The target is 2-C-methyl-D-erythritol 2,4-cyclodiphosphate synthase.

Target sequence: MFATGIGYDVHCLVEGRPLVLGGVTFDYPLGLEGHSDADVLCHAIADAILGAAGEPDIGHLFPNTDESIRGISSLEILRRVRAVLDERGHVLNTIDSTLIAEAPKIGPHLMAMKENIAGALGLPPGHVGIKATTNEKLGFLGRGEGIAAMAVAAIERQ

Starting minibinder sequence: GRLEHLQRLYRTAEGMERYFREMLAVARRSGRDDEEDIRAKESMIRALQAAKESLERQMAEVRAAQ

Structure prediction before any mutation:
Amino acid sequence: MFATGIGYDVHCLVEGRPLVLGGVTFDYPLGLEGHSDADVLCHAIADAILGAAGEPDIGHLFPNTDESIRGISSLEILRRVRAVLDERGHVLNTIDSTLIAEAPKIGPHLMAMKENIAGALGLPPGHVGIKATTNEKLGFLGRGEGIAAMAVAAIERQ
Amino acid sequence: GRLEHLQRLYRTAEGMERYFREMLAVARRSGRDDEEDIRAKESMIRALQAAKESLERQMAEVRAAQ
Repeated sequence: MFATGIGYDVHCLVEGRPLVLGGVTFDYPLGLEGHSDADVLCHAIADAILGAAGEPDIGHLFPNTDESIRGISSLEILRRVRAVLDERGHVLNTIDSTLIAEAPKIGPHLMAMKENIAGALGLPPGHVGIKATTNEKLGFLGRGEGIAAMAVAAIERQ
Repeated sequence: GRLEHLQRLYRTAEGMERYFREMLAVARRSGRDDEEDIRAKESMIRALQAAKESLERQMAEVRAAQ
């Protein structure tokens, strides 16, 4: 039986942090604020997968108060989410995702991002869709004050 | 429980679909966006529509099992 989940995440852009998206560190003057590496794309994908499985979201599984996961790579978070699916006997099928950002452009890093996420999840890269779009200069996203991501996941429940 | 969880996901999908439709309308009116920006919005709208259909089927299955 197929099940669908949706994930959304948003982080503020701040000075003094590296910008990590899809496991790639971008050459950009700002980075995303958070307890982990703040990879908003991986977080949205993780929540989509967990939602499809009927599991608690990433914030419940990886609380900001847990010092043992401070600075954890969001690719490791994806590996642990895949392990939750495996334990439940579910099969991850496809991921589709969109970054909402005025900058930077992701094109130069797109294939590396797909390979990183697919590798962490045990999927072929062709099963991981990643796109980017702007917020049309509207709101805090349009002013470049943050980056958001949205993802949809499809799983097979066994 | 599970029905409430699915209902919440459905409402989220509805809100996100509305959001991308509004942003797509802004993009088309402005004429500033490149093809990739437009296609990404269109693609996500289609993905959200498909997600809503899947969620409706799942909710129907849960109700039938009660």

Every structure and effect on binding described here is predicted by computation, not measured.

The first round changes the binder's Val26 to Ile, Ser30 to Thr, Asp37 to Ser and Gln58 to Glu. In helix 1, Val26 rests against the target's Glu136 and Leu138, and Ser30 grazes Glu136. In helix 2, the Asp37 backbone hydrogen-bonds to target Thr133, and Gln58 lies against target Ala3. The variant scores far above the starting design and becomes the baseline. Ser37 adds hydrogen bonds to Thr133 and the backbone of target Thr134, and Glu58 bonds to the backbone of target Thr4, while Ile26 and Thr30 find no new partners. Elsewhere, binder Asp33 now bonds to Thr134 and binder Leu55 meets Thr4. The added hydrogen bonds plausibly help, though no substitution can be credited alone.

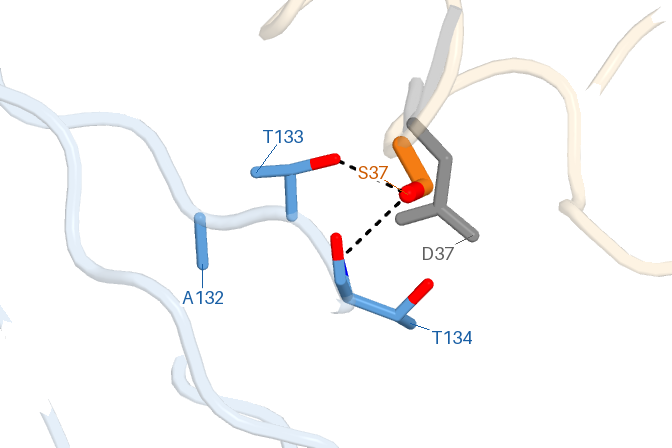
Asp37 to Ser beside target Ala132, Thr133 and Thr134, with the old side chain gray, the new one orange and target residues blue. In every panel, a dashed line is a polar contact in that particular model; the text goes by what most predictions agree on, which may be fewer bonds.

Round two changes Glu58 to Arg, replacing the partner of target Ala3 and Thr4. Predicted affinity falls sharply. Arginine lies against target Met1 instead, probably because a side chain built to donate hydrogen bonds cannot replace an acceptor at the Thr4 backbone.

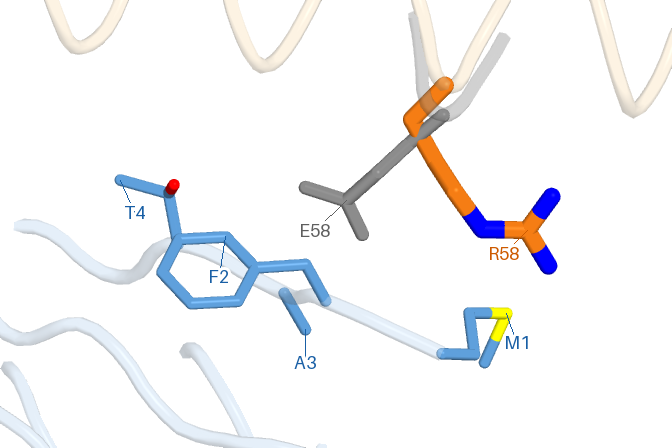
Glu58 to Arg beside target Met1 through Thr4.

Round three changes His5 to Asn, Ala13 to Met, Glu36 to Phe and Ser37 to Met. His5 bonds to the backbone of target Gly51, Ala13 and Glu36 graze target Ile6 and Ala132 respectively, and Ser37 bonds to Thr133 and Thr134. The variant ranks far lower. Met13 and Phe36 make fuller contact, but Asn5 leaves Gly51, and Met37 keeps only the hydrogen bond made by its own backbone. Extra nonpolar contact apparently fails to offset the polar losses.

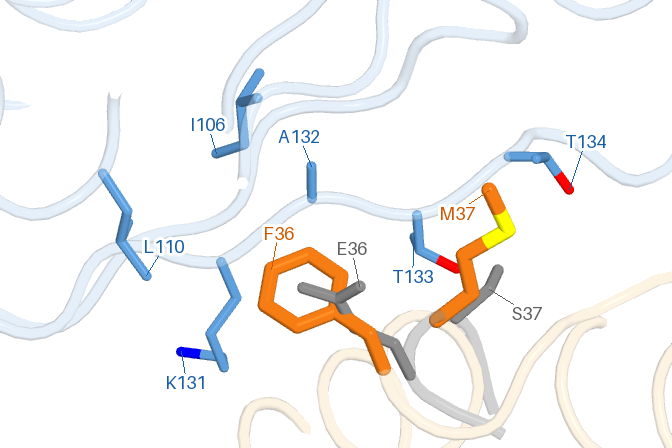
Ser37 to Met and Glu36 to Phe, with target residues including Lys131 through Thr134.

Round four changes Tyr19 to Trp in helix 1, where tyrosine rests on target Ile100 and Met150 and hydrogen-bonds to Asn135. This design is predicted to bind much worse. Tryptophan merely brushes Asn135, suggesting that the larger ring, with no hydroxyl, fits this mixed polar and nonpolar patch poorly.

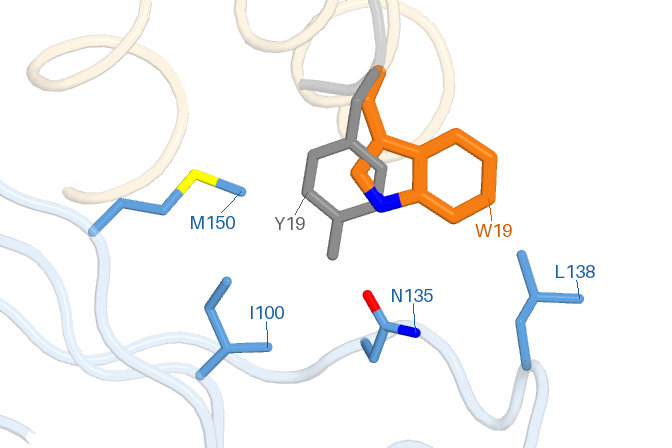
Tyr19 to Trp among target Ile100, Asn135, Leu138 and Met150.

Round five changes Met16 to Ala, Lys41 to Phe, Ala50 to Arg and Glu58 to Gln. Met16 covers target Ile6, Tyr8 and Met150. Lys41, in helix 2, bonds to target Thr133 and the Thr134 backbone and forms a salt bridge with Glu136. Ala50 has no steady partner, and Glu58 holds Ala3 and Thr4. The variant scores far below the baseline and cannot be placed reliably on the target. Losing both nonpolar bulk and the lysine's charge is a plausible cause.

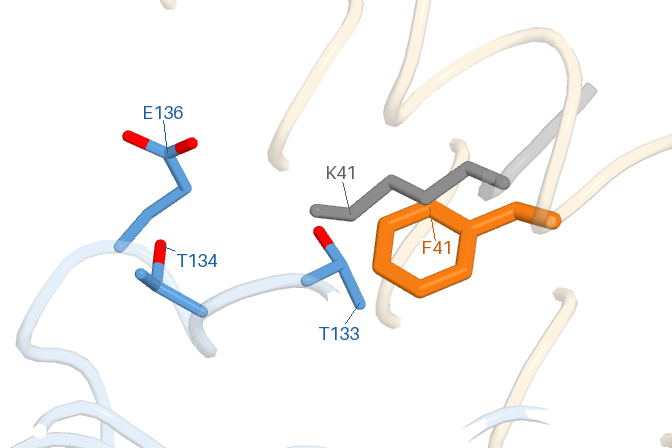
Lys41 to Phe beside target Thr133, Thr134 and Glu136.

Round six changes Phe20 to Leu, Ser37 to Val, Lys41 to Glu and Ser54 to Ala. Phe20 sits on target Ile100 and Met150, Ser37 and Lys41 share Thr133 and Thr134, and Ser54 bonds to Thr4. Predicted affinity is far lower, and the binding mode is uncertain. Glu41 might repel target Glu136, but the loss of both serine hydroxyls could also matter.

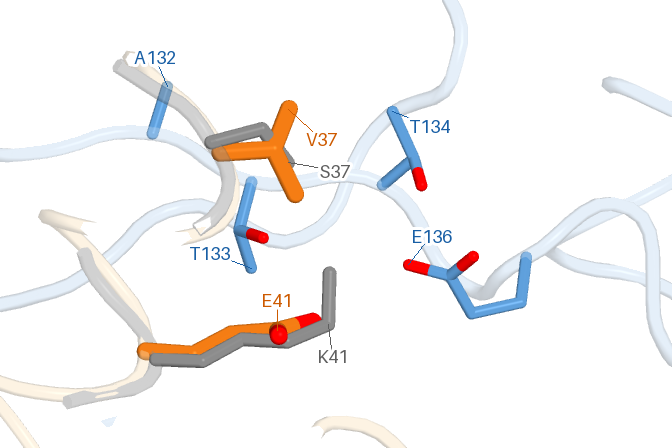
Lys41 to Glu and Ser37 to Val, overlaid on the baseline pose near target Thr133, Thr134 and Glu136.

Round seven changes Leu9 to Phe, Asp34 to Ala, Ser37 to Tyr and Lys41 to Phe. Leu9 skims target Thr4 through Ile6 and Gly51, Asp34 forms a salt bridge with target Lys105, and the other two engage Thr133 and Thr134. The design ranks much lower, with no dependable placement. Aromatic rings may be too bulky where serine and lysine fitted, although their effects are not isolated.

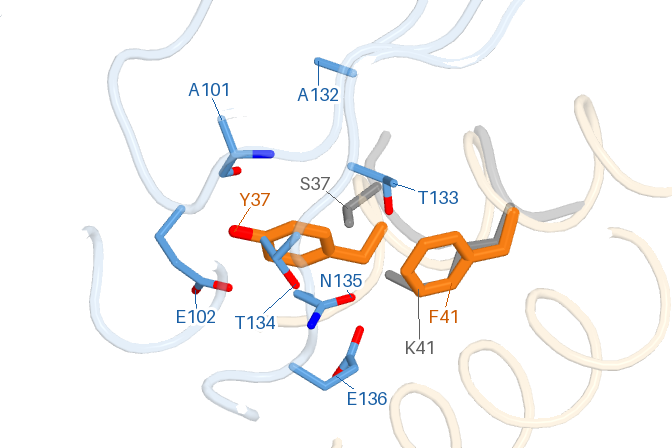
Lys41 to Phe and Ser37 to Tyr, overlaid on the baseline pose near target Ala132 through Glu136.

Round eight changes Asp34 to Glu, at the binder loop position paired with target Lys105. Predicted affinity is essentially unchanged, and the baseline keeps aspartate. The salt bridge survives, so this pairing seems to tolerate an extra methylene group.

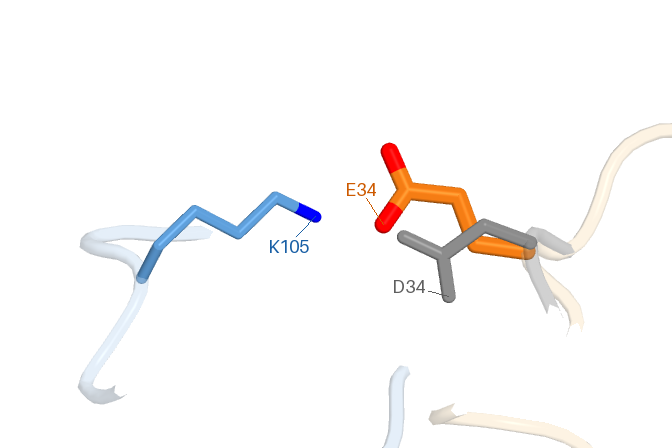
Asp34 to Glu beside target Lys105.

Round nine changes only Lys41 to Gln, opposite target Thr133, Thr134 and Glu136. Predicted affinity falls steeply, and no reliable complex emerges. Glutamine can donate hydrogen bonds but is shorter and neutral, which points to a need for lysine's charge, reach or both.

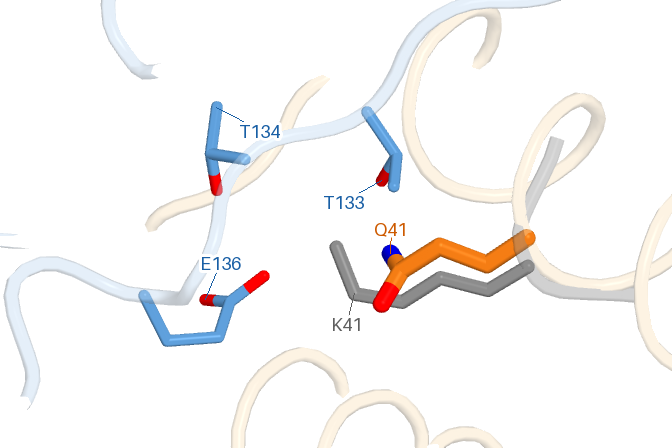
Lys41 to Gln, overlaid on the baseline pose near target Thr133, Thr134 and Glu136.

Round ten changes Met23 to Gln, Asp33 to Glu, Ala51 to Gly and Glu61 to Phe. Met23 lies across target Asn135, Glu136 and Leu138, and Asp33 bonds to Thr134 near the like-charged Glu136. Ala51 grazes target Thr4 and Val152, and Glu61 meets Met1. The variant is predicted to bind far worse. Its position is too uncertain for contacts to explain why, though glycine may destabilize helix 2.

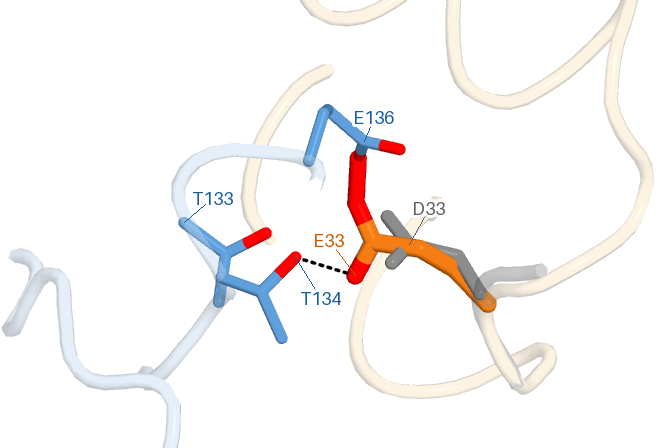
Asp33 to Glu beside target Thr133, Thr134 and Glu136.

Round eleven changes Asp33 to Pro, Asp34 to Lys, Ala51 to Ile and Glu61 to Asp. The loop aspartates hold target Thr134 and Lys105, Ala51 makes only light contact, and Glu61 touches Met1. The result scores far below the baseline. Ile51 settles against target Thr4, Ile6 and Val152, but the other three positions disengage and binder Ser54 loses its bond to Thr4. These losses probably outweigh any benefit from packing.

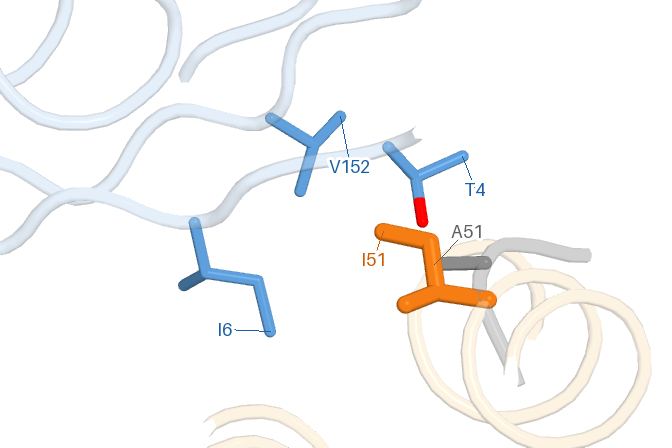
Ala51 to Ile among target Thr4, Ile6 and Val152.

Round twelve changes Ala47 to Val in helix 2, where alanine just reaches target Asp96. Predicted affinity rises, and this design becomes the baseline. Valine presses against Asp96 and Val152, while binder Phe20 gains contact with target Thr98 and binder Met44 trades target Ser97 for Lys131. The branched side chain likely fills spare room over the target's strands.

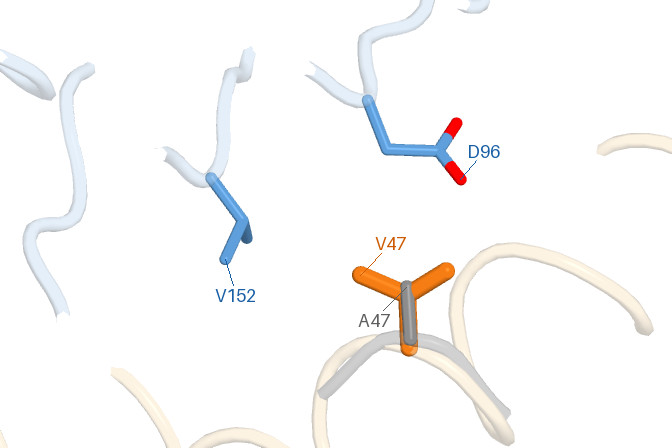
Ala47 to Val beside target Asp96 and Val152.

Round thirteen changes Met16 to Ala, Tyr19 to Phe, Met23 to Leu and Ile26 to Ala, along the face of helix 1 that covers target Ile6, Tyr8, Met150, Ile100 and the Asn135 loop. The variant ranks far lower. Ala16 no longer reaches Ile6 or Tyr8, Phe19 loses Met150 and the Asn135 hydrogen bond, and Leu23 misses Leu138. The penalty may reflect thinner contact along the whole face.

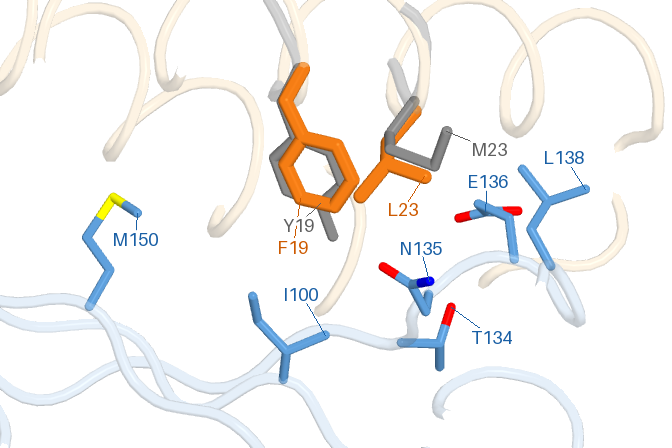
Met23 to Leu and Tyr19 to Phe, with target residues including Ile100, Asn135, Leu138 and Met150.

Round fourteen changes Glu58 to Val, at the contact with target Ala3 and the Thr4 backbone. Predicted affinity is much lower. Valine only skims target Met1 and Phe2, presumably because it has neither glutamate's reach nor a polar tip.

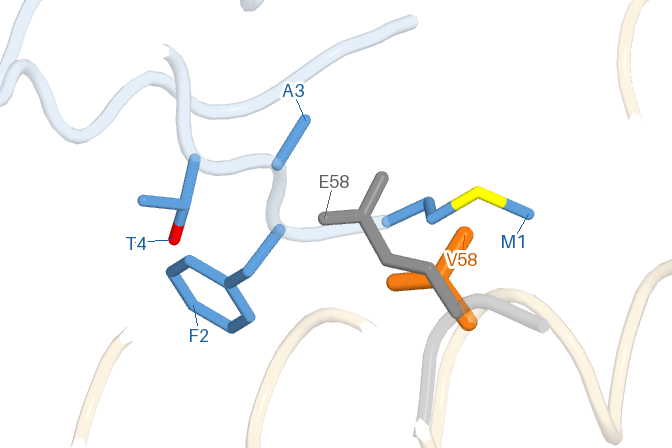
Glu58 to Val beside target Met1 through Thr4.

Round fifteen changes Val47 to Asn, where valine lies against target Asp96 and Val152. The design scores below the baseline. Asparagine hydrogen-bonds to Asp96 but gives up Val152, suggesting that nonpolar fit is worth more here than a polar bond that must compete with water.

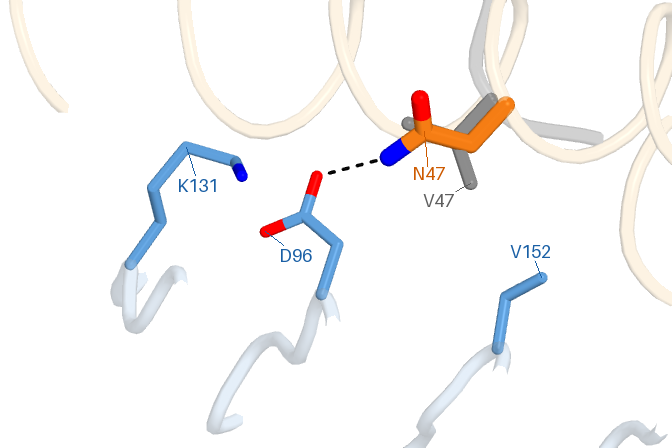
Val47 to Asn among target Asp96, Lys131 and Val152.

Round sixteen changes Lys41 to Tyr, replacing the link to target Thr133, Thr134 and Glu136. The variant is predicted to bind far worse, and its placement is unresolved. A hydroxyl on a rigid ring appears to be no substitute for a flexible, charged amine.

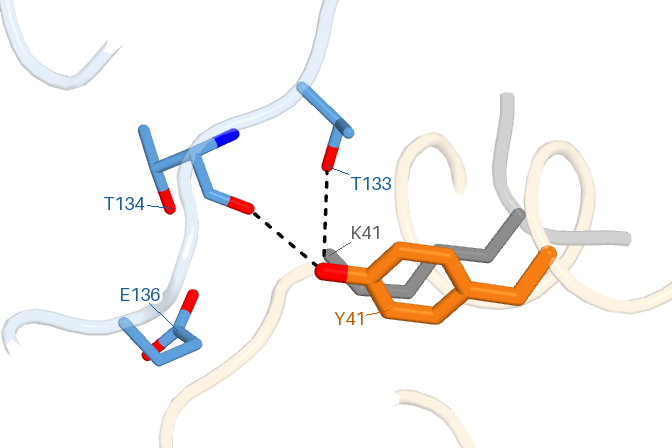
Lys41 to Tyr beside target Thr133, Thr134 and Glu136.

Round seventeen changes Glu58 to His, again opposite target Ala3 and Thr4. The design ranks lower. Histidine rests on Met1, and although binder Arg32 gains contacts with target Glu136 and Lys137, these apparently do not make up for the lost Thr4 backbone bond.

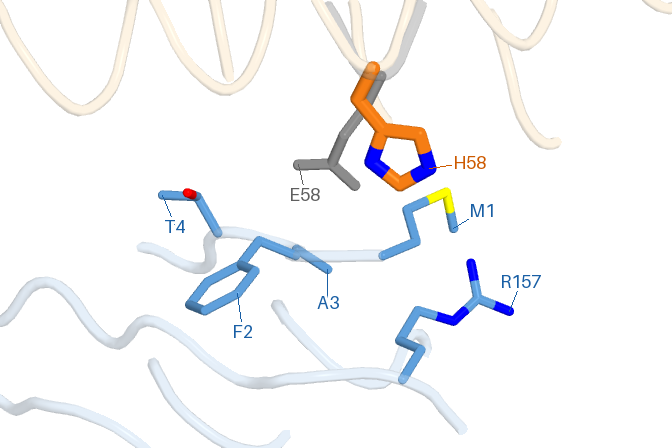
Glu58 to His with target Met1 through Thr4 and Arg157.

The best design is that of round twelve, carrying Val26 to Ile, Ser30 to Thr, Asp37 to Ser, Ala47 to Val and Gln58 to Glu. It scores far above the starting design, and its interface is predicted with confidence.

Final sequence: GRLEHLQRLYRTAEGMERYFREMLAIARRTGRDDEESIRAKESMIRVLQAAKESLEREMAEVRAAQ

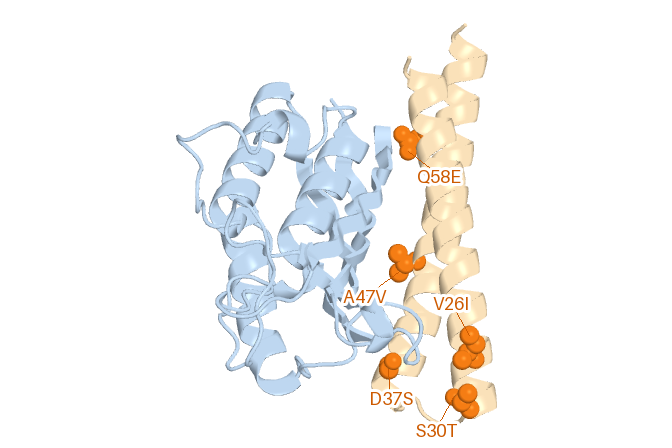
The final complex, with the target pale blue, the binder pale orange and side chains that differ from the start as orange spheres.

Against this target, the predictions favor polar anchors on either side of a largely nonpolar middle. The clearest anchors are binder Lys41, which engages target Thr133, Thr134 and Glu136, and binder Glu58, which bonds to the target's Thr4 backbone. Between them, the binder does best with tyrosine at 19, combining packing with a hydrogen bond, and a compact nonpolar valine at 47. Either acidic residue serves at 34, opposite target Lys105. Evidence from grouped substitutions, which is less certain, supports a small hydroxyl side chain at 37 and methionines at 16 and 23. The predictions disfavor neutral or acidic replacements for Lys41, tryptophan at 19, asparagine at 47, side chains at 58 that abandon the Thr4 backbone, and extra packing gained at the expense of the polar anchors.